A leucine on a helix of the target, Hypp6079 protein, is the landmark of this site: several side chains of the starting nanobody gather around it, and its backbone forms a hydrogen bond with the binder.

Target sequence: MSKRLHRHADCLRVLSKANPKLRKAILSSVPNDLLKSICDCSHNVLSGNIRLTPGQKRGLSRHKNTLRQLSNKKIPLSRKRRTLIQKGGFLSLLLSPIISAITSLFGGRK

Starting nanobody: QVQLVESGGGLVQAEGSLRLSCLVSGDNTDLWNTGWYRQAPGKQREFVARIILFDDTEYADSVRGRFTISKDNSKKTLYLQMGSLQPEDTAVYYCRLRQGGTYWGQGTQVTVSS

Co-folded model of the target and the binder:
């Protein structure tokens, strides 16, 4: 799990639960490092770093082109921000397995 | 619980072809996060090819156009078709599965004679 993901874990958790209005407001204002953390989530899911249930895979398959875009380093971050603002309804589906993985790492330790 | 067993390695002449197989056993039906790595003597293990989510494939530049990765979900088997083999392709080839954790097979030796 990358250091960037851990650094932004609380904000990613807020985004995963945000209604559409709050989600768009957050995405419009956050720094590039947080946007890169969302791209990291797409990369980790596509690369198999995060275990997915069959339902999670089916849900994400409807957004596979957006996930590919987010993972593609050749696409400018400003375009990725626009895509997330316009098409961000899938973010809870993307972020939920990531947040569960982060929580599992800390849940067994004090 | 998850085991990977490679097969199909051997000795082959330069410009020849070989197909590697990796049987994935255990409580796992997901072959989409699987791939091949290789290690020549005295070198670090290096990426060769993988299948990621939604059937996208990725290849190392050194094998692109010569190697083809594929899978058969009904047989739980990952394949690597290797063509136009060269002596520098000589290595132990390892199958890898990544499902939150990383699993490796024991490897199969591929030797390409000039």
């Amino acid at each position: 799990m990358s250091k960037r993901l851990h650094r932004h874990a609380d904000c990613l958790r807020v985004l995963s639960k945000a209604n559409p209005k709050l989600r768009k407001a957050i995405l419009s204002s956050v720094p590039n490092d947080l946007l890169k953390s969302i791209c990291d989530c797409s990369h980790n899911v596509l690369s198999g770093n995060i275990r997915l249930t069959p339902g999670q895979k089916r849900g994400l398959s409807r957004h596979k082109n957006t996930l590919r875009q987010l993972s593609n380093k050749k696409i400018p971050l400003s375009r990725k921000r626009r895509t997330l603002i316009q098409k961000g309804g899938f973010l809870s589906l993307l972020l939920s397995p990531i947040i569960s993985a982060i929580t599992s790492l800390f849940g067994g330790r004090k | 619980q998850v085991q990977l067993v490679e097969s199909g390695g051997g000795l082959v002449q330069a410009e020849g072809s070989l197909r590697l197989s990796c049987l994935v056993s255990g409580d796992n039906t997901d072959l989409w996060n699987t791939g091949w790595y290789r290690q020549a003597p005295g070198k670090q293990r290096e990426f060769v090819a993988r299948i990621i989510l939604f059937d996208d494939t990725e290849y190392a530049d050194s094998v692109r156009g010569r190697f083809t990765i594929s899978k058969d979900n009904s047989k739980k088997t990952l394949y690597l078709q290797m063509g136009s083999l060269q002596p520098e392709d000589t290595a132990v080839y390892y199958c890898r599965l990544r499902q939150g954790g990383t699993y490796w097979g024991q490897g199969t030796q591929v030797t390409v004679s000039s």

Numbering runs sequentially along each chain, not by an antibody scheme. All structures here are modeled, so read every effect on binding as a prediction, not a measurement.

That leucine is target Leu46, contacted by Ile52, Leu53 and Phe54 of the binder's CDR2. Just beyond it, the target loop from Gly48 to Leu52 meets CDR1 and CDR3. The starting design is the first lead.

## Candidate 1: D30Y+G100S

Binder Asp30, in CDR1, forms a salt bridge with target Lys57, and Gly100, in CDR3, makes a backbone hydrogen bond with target Gly48. The pair of substitutions is predicted to be strongly deleterious. No reliable pose emerges, so new contacts cannot be read. Losing the charge or crowding the glycine's position could each be responsible.

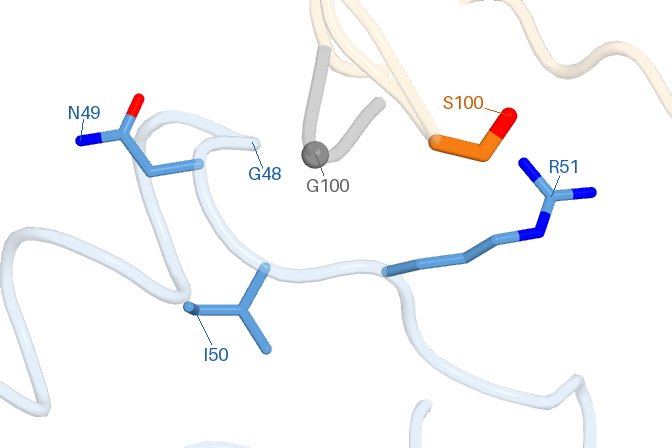
G100S near target Gly48, Asn49 and Arg51, overlaid on the earlier pose, with the old side chain gray, the new one orange and target residues blue. Each close-up shows one of several predicted models, with close polar atoms joined by dashes; the discussion ignores those that don't recur across predictions.

## Candidate 2: N33S+F54L

In CDR1, Asn33 rests against target Ser47 and Gly48, while the binder's Phe54 lies among target Leu46, Leu60, Ser61, Lys64 and Leu67. Predicted affinity is far lower, and the model cannot place the binder with confidence. Leucine may fill the aromatic ring's space poorly, though serine could also contribute.

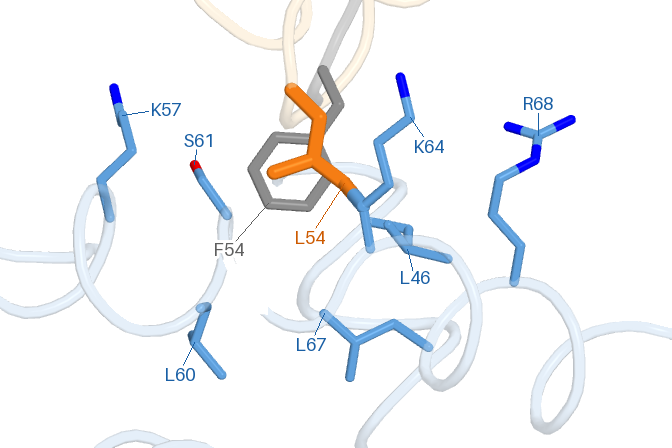
F54L among target Leu46, Leu60, Ser61, Lys64 and Leu67.

## Candidate 3: Q99N

Gln99, in CDR3, only grazes target Gly48 and Arg51. Shortening it by one methylene is predicted to improve binding greatly, and Q99N enters the current lead. Asn99 settles against target Arg51 and hydrogen-bonds to the backbone of target Leu52. The shorter arm probably holds its amide at the right distance from the loop, with less flexibility to surrender.

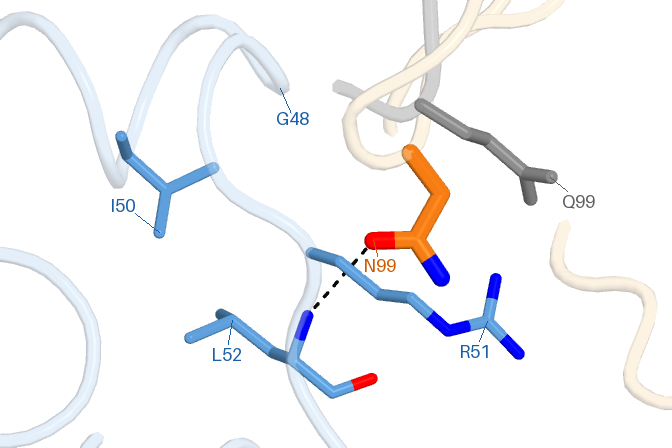
Q99N beside target Gly48, Ile50, Arg51 and Leu52.

## Candidate 4: D56E+R98L

Asp56 of CDR2 pairs with target Arg68, and Arg98 of CDR3 touches target Gly48 and hydrogen-bonds to Asn49. This candidate comes out far behind in the prediction, without a trustworthy pose. Leucine cannot make the side-chain hydrogen bond, and glutamate may misplace the charge, but the two effects cannot be separated.

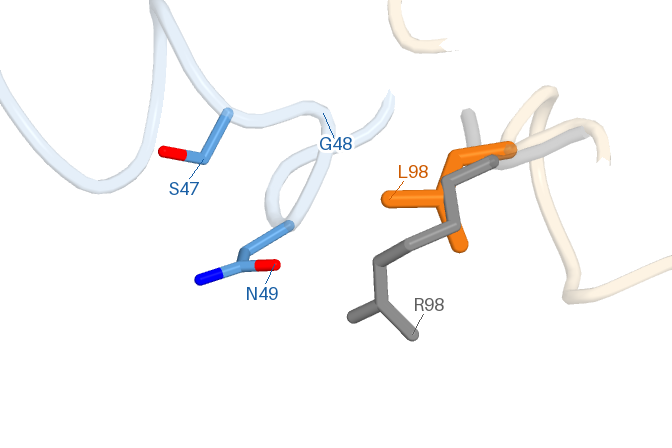
R98L near target Ser47, Gly48 and Asn49, superimposed on the earlier pose.

## Candidate 5: W32H+R98K

Trp32, in CDR1, leans on target Lys57, and binder Arg98 again starts with its contacts to target Gly48 and Asn49. The combination is predicted to be beneficial, so both substitutions are carried forward. Lys98 preserves those contacts, including the hydrogen bond, whereas His32 only brushes target Lys57. The contacts do not explain the gain.

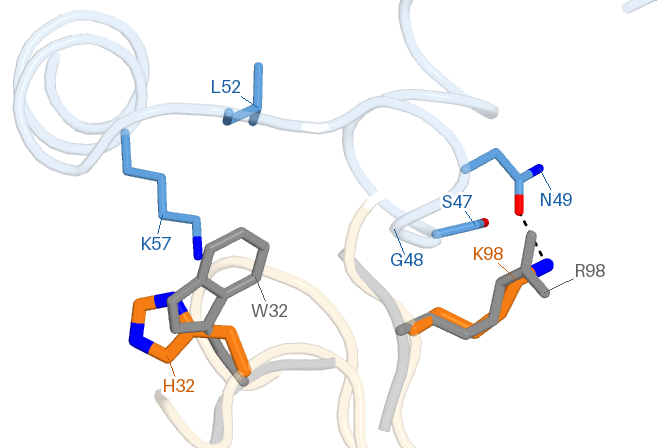
R98K and W32H with target Gly48, Asn49, Leu52 and Lys57.

## Candidate 6: N33L

In the current lead, binder Asn33 touches target Ser47 and Gly48 and hydrogen-bonds to the Gly48 backbone. Leucine here is predicted to destabilize the complex. It keeps the packing but loses that bond, although binder Asn99 gains a backbone hydrogen bond to target Arg51. Leucine's shape may not fit well enough to repay the lost polar contact.

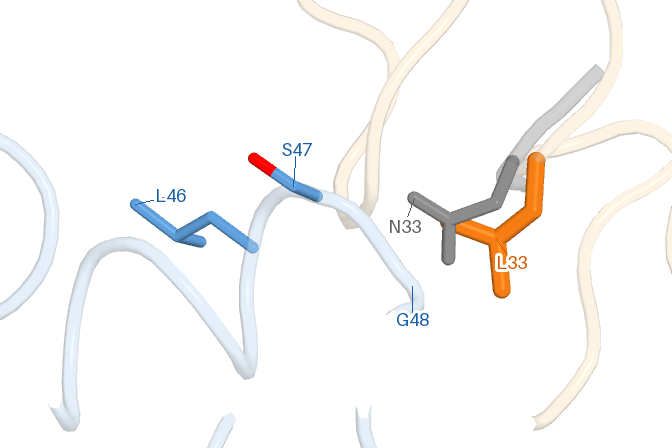
N33L next to target Leu46, Ser47 and Gly48.

## Candidate 7: I52V

The binder's Ile52 sits against target Leu46. With valine in its place, predicted affinity is lower. Val52 hardly reaches the leucine, and a new contact between binder Phe54 and target Leu67 does not compensate. Isoleucine's extra carbon probably completes the hydrophobic cover over target Leu46.

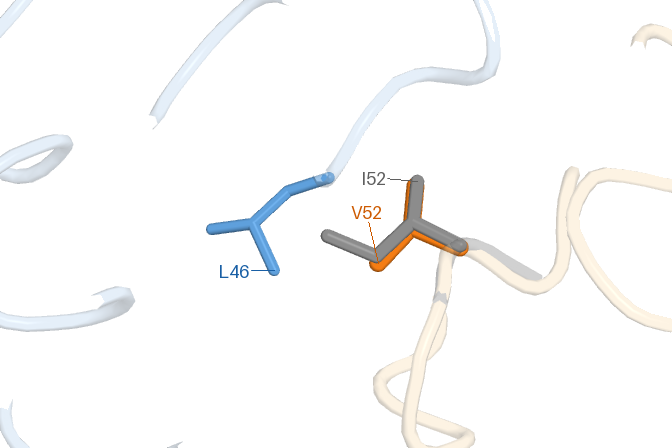
I52V facing target Leu46.

## Candidate 8: F54Y+K98R

Binder Phe54 now contacts target Leu46, Leu60, Ser61 and Lys64, with its backbone hydrogen-bonded to Arg68; binder Lys98 meets target Gly48 and Asn49. The pair is predicted to be neutral, and the current lead stays.

Tyr54 retains the ring's contacts and adds hydrogen bonds to the backbone of target Lys57 and Ser61. Arg98 keeps the bond to target Asn49 and lies closer against it, and binder His32 gains contact with target Lys57. Both swaps appear conservative, though opposing effects could cancel.

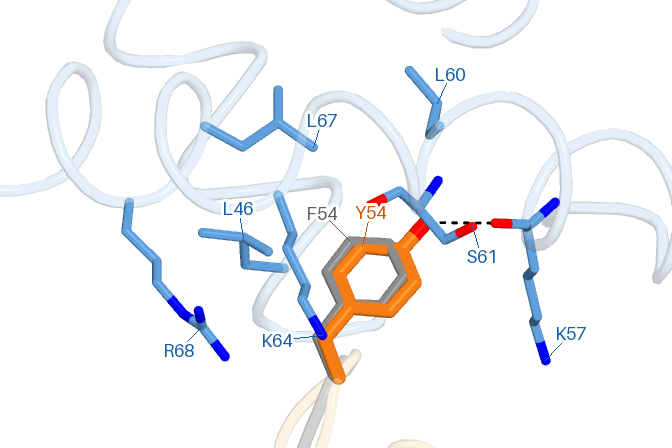
F54Y amid target Leu46, Lys57, Leu60, Ser61 and Lys64.

## Candidate 9: R50Y+F54L

Arg50, in CDR2, has only a glancing contact with target Ser47, and binder Phe54 occupies its patch beside target Leu46 and Leu60. These substitutions are predicted to impair binding severely.

Tyr50 stays at the margin. Leu54 touches target Leu46, Ser61, Lys64 and Arg68, but loses Leu60 and the backbone bond to Arg68. Binder Asn33 also switches its hydrogen bond from target Gly48 to Leu46. Poorer filling of the patch is a plausible cause, although F54L is not tested alone.

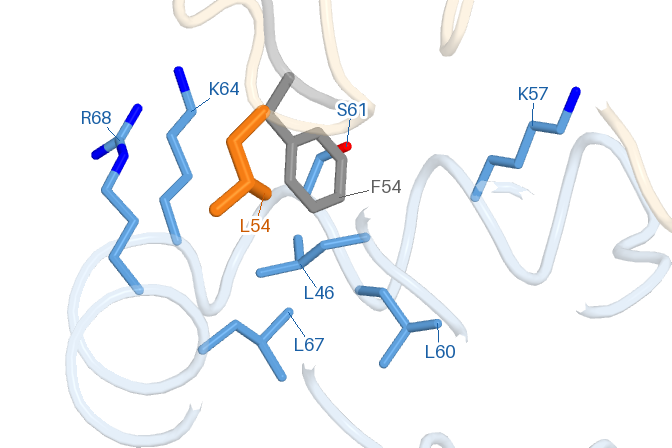
F54L with target Leu46, Leu60, Ser61, Lys64 and Arg68.

## Candidate 10: N33V+G101R

Binder Asn33 lies against target Ser47 and hydrogen-bonds to Gly48, while Gly101, in CDR3, has no lasting contact with the target. This candidate comes out ahead in the prediction and becomes the current lead.

Val33 keeps the packing without the hydrogen bond, and Arg101 makes no steady contact. Elsewhere, binder His32 meets target Leu52, binder Arg50 hydrogen-bonds to target Ser47, and binder Lys98 closes on target Asn49. Compact valine may let its neighbors settle in a way leucine does not, but an indirect effect of Arg101 is also possible.

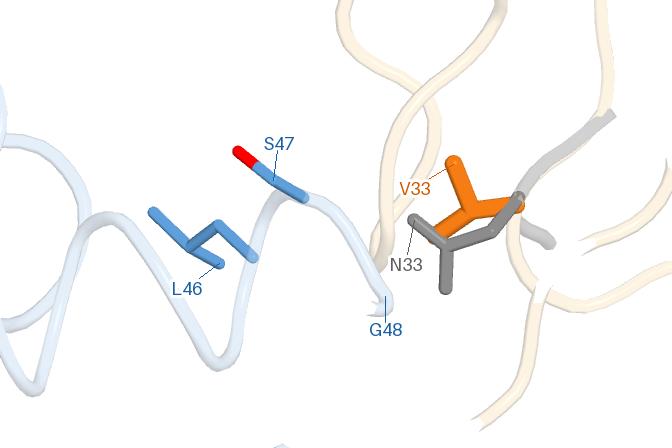
N33V beside target Leu46, Ser47 and Gly48.

## Candidate 11: F54A+D56P

Binder Phe54 spans target Leu46, Leu60, Ser61 and Lys64, and binder Asp56 forms its salt bridge with target Arg68. Replacing both is predicted to destabilize the complex greatly. Ala54 merely skims target Ser61, Pro56 holds no steady contact, and binder Arg50 loses its bond to target Ser47. CDR2 gives up hydrophobic burial and charge pairing together, which probably explains the size of the drop.

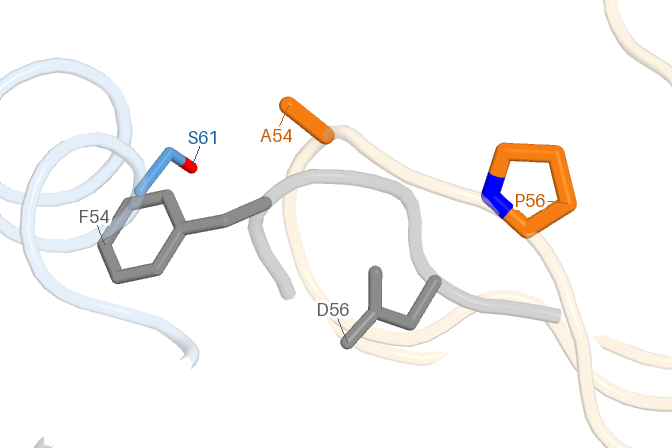
F54A and D56P near target Ser61, with the old binder laid onto the new pose.

## Candidate 12: V33R+F54Y

Binder Val33 fits against target Ser47 and Gly48, and binder Phe54 covers the patch around target Leu60. The prediction puts this candidate behind the current lead.

Tyr54 bonds as it does in candidate 8. Arg33 reaches target Leu46 and Leu52 and hydrogen-bonds to the backbone of Val45 and Ile50, but brings its positive charge near target Lys57. Binder His32, Arg50 and Leu53 lose their respective contacts with target Leu52, Ser47 and Val45. Repulsion and crowding may outweigh the new bonds.

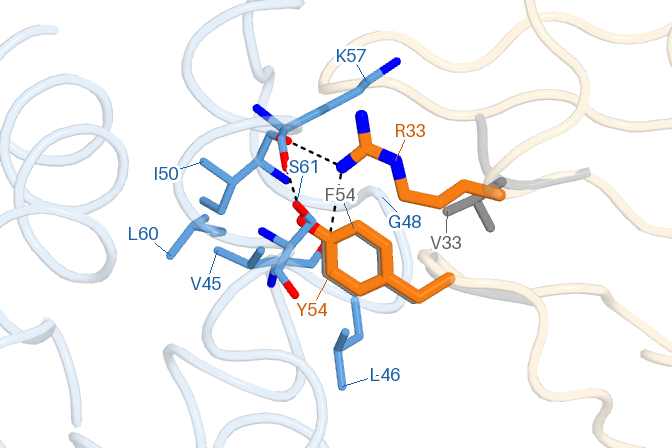
F54Y and V33R with target Val45, Leu46, Ile50, Lys57 and Ser61.

## Candidate 13: F54Y

Here the only change is to binder Phe54, whose ring contacts target Leu46, Leu60, Ser61 and Lys64. Predicted affinity is essentially unchanged, and the lead keeps phenylalanine.

Tyr54 adds contact with target Lys57 and hydrogen bonds to the Lys57 and Ser61 backbone. These bonds may only repay the cost of stripping water from the hydroxyl. This result points to V33R as the liability in candidate 12. It also suggests that K98R matters little in candidate 8, making W32H the likelier contributor in candidate 5.

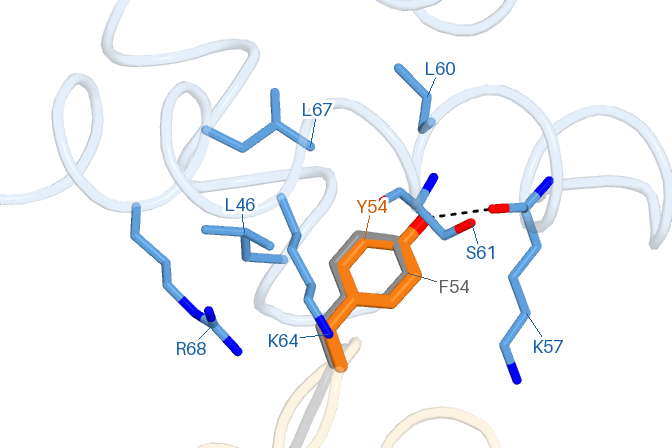
F54Y alongside target Leu46, Lys57, Leu60 and Ser61.

## Candidate 14: V33Y+F54L

Binder Val33 touches target Ser47 and Gly48, and the ring of binder Phe54 reaches target Leu46 and Leu60. The modeled effect is strongly deleterious.

Tyr33 adds contact with target Leu46 and a hydrogen bond to the Val45 backbone, but binder His32 and Leu53 lose target Leu52 and Val45, respectively. Leu54 again misses target Leu60 and the backbone bond to Arg68. Excess bulk at one position and too little at the other may both contribute.

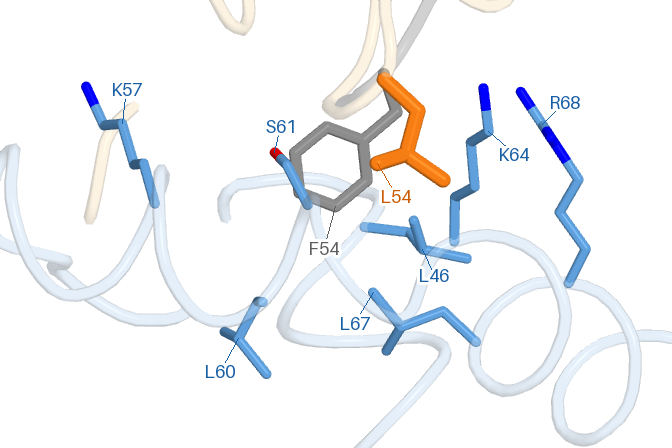
F54L near target Leu46, Leu60, Lys64 and Arg68.

## Candidate 15: R50L+G100S

Binder Arg50 hydrogen-bonds to target Ser47, and binder Gly100 pairs backbone to backbone with target Gly48. Together the substitutions are predicted to impair binding.

Leu50 has no steady contact. Ser100 keeps the backbone bond and touches target Arg51, while binder Phe54 gains target Lys57. However, binder Asn99 loses target Arg51 and Leu52, and binder His32 also loses that leucine. Serine may displace its neighbor, though the missing Arg50 bond could matter too.

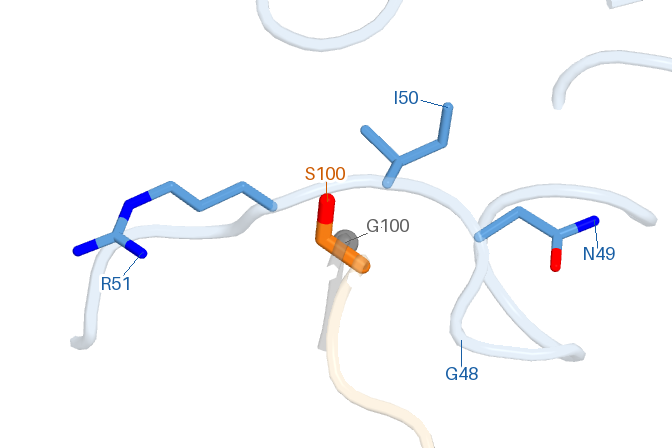
G100S beside target Gly48, Asn49, Ile50 and Arg51.

## Candidate 16: F54T+G100F

Binder Phe54 lies over target Leu46 and Leu60, and binder Gly100 holds the backbone of target Gly48. Predicted affinity falls sharply.

The pose shifts. Thr54 touches target Lys57 and hydrogen-bonds to Ser61, leaving both leucines, while Phe100 retains the backbone bond. Binder Val33 and Arg50 lose target Ser47, and binder Leu53 loses target Val45. A small polar residue probably cannot anchor CDR2, and the new ring may crowd CDR3.

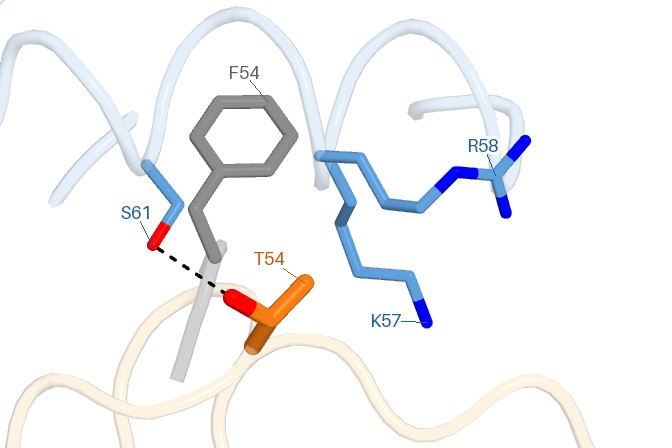
F54T near target Lys57, Arg58 and Ser61, with the old binder superimposed on the new pose.

## Candidate 17: G100L

Binder Gly100, hydrogen-bonded to the backbone of target Gly48, is now changed alone. Leucine comes out far behind in the prediction. It touches target Arg51 but forfeits the backbone bond, and binder Asn99 and His32 lose the same contacts as in candidate 15. Having no side chain probably lets glycine lie close to the target loop, consistent with the setbacks in candidates carrying serine or phenylalanine here.

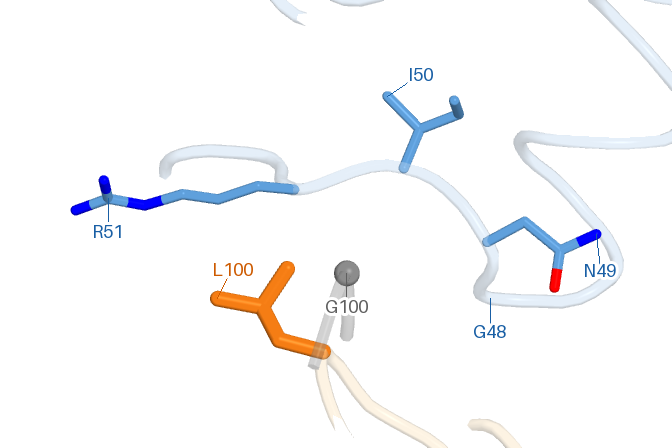
G100L against target Gly48, Asn49, Ile50 and Arg51.

## The resulting design

The best design overall is candidate 10, carrying W32H+N33V+R98K+Q99N+G101R. Its interface is confidently modeled, and its predicted affinity is far higher than that of the starting nanobody.

Final sequence: QVQLVESGGGLVQAEGSLRLSCLVSGDNTDLHVTGWYRQAPGKQREFVARIILFDDTEYADSVRGRFTISKDNSKKTLYLQMGSLQPEDTAVYYCRLKNGRTYWGQGTQVTVSS

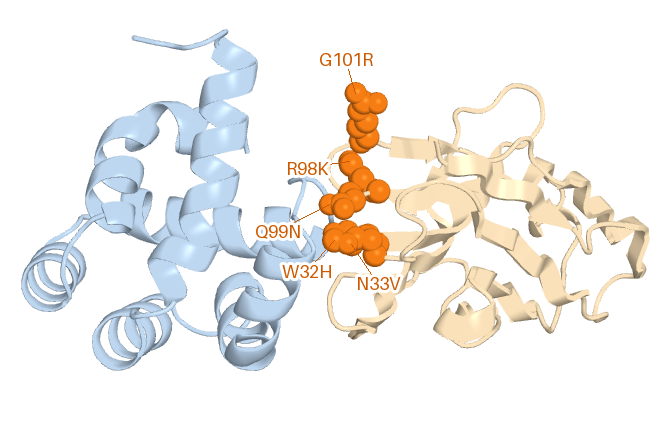
The whole final complex, with the target pale blue, the binder pale orange and side chains that differ from the start as orange spheres.

## What this target wants

On the helical patch around target Leu46 and Leu60, the predictions favor full hydrophobic cover from CDR2: isoleucine over valine at binder position 52, and phenylalanine or tyrosine at 54. Every candidate with a smaller residue at 54 falls far behind, though each carries another substitution. The best design also retains Leu53, which is never varied, and Asp56, which pairs with target Arg68.

Along the target loop, the predictions favor a close fit. Asparagine at binder position 99 and glycine at 100 have the clearest support, both hydrogen-bonding to the target's backbone. Lysine or arginine at 98 reaches target Asn49, and arginine at 50 reaches target Ser47. Histidine at 32 and compact valine at 33 are favored only as members of pairs.

The models argue against adding a side chain at binder position 100, shrinking the hydrophobic residues of CDR2, or placing bulk at 33, particularly a positive charge near target Lys57. Extra hydrogen bonds alone do not assure a predicted gain, especially when they cost neighboring residues their contacts.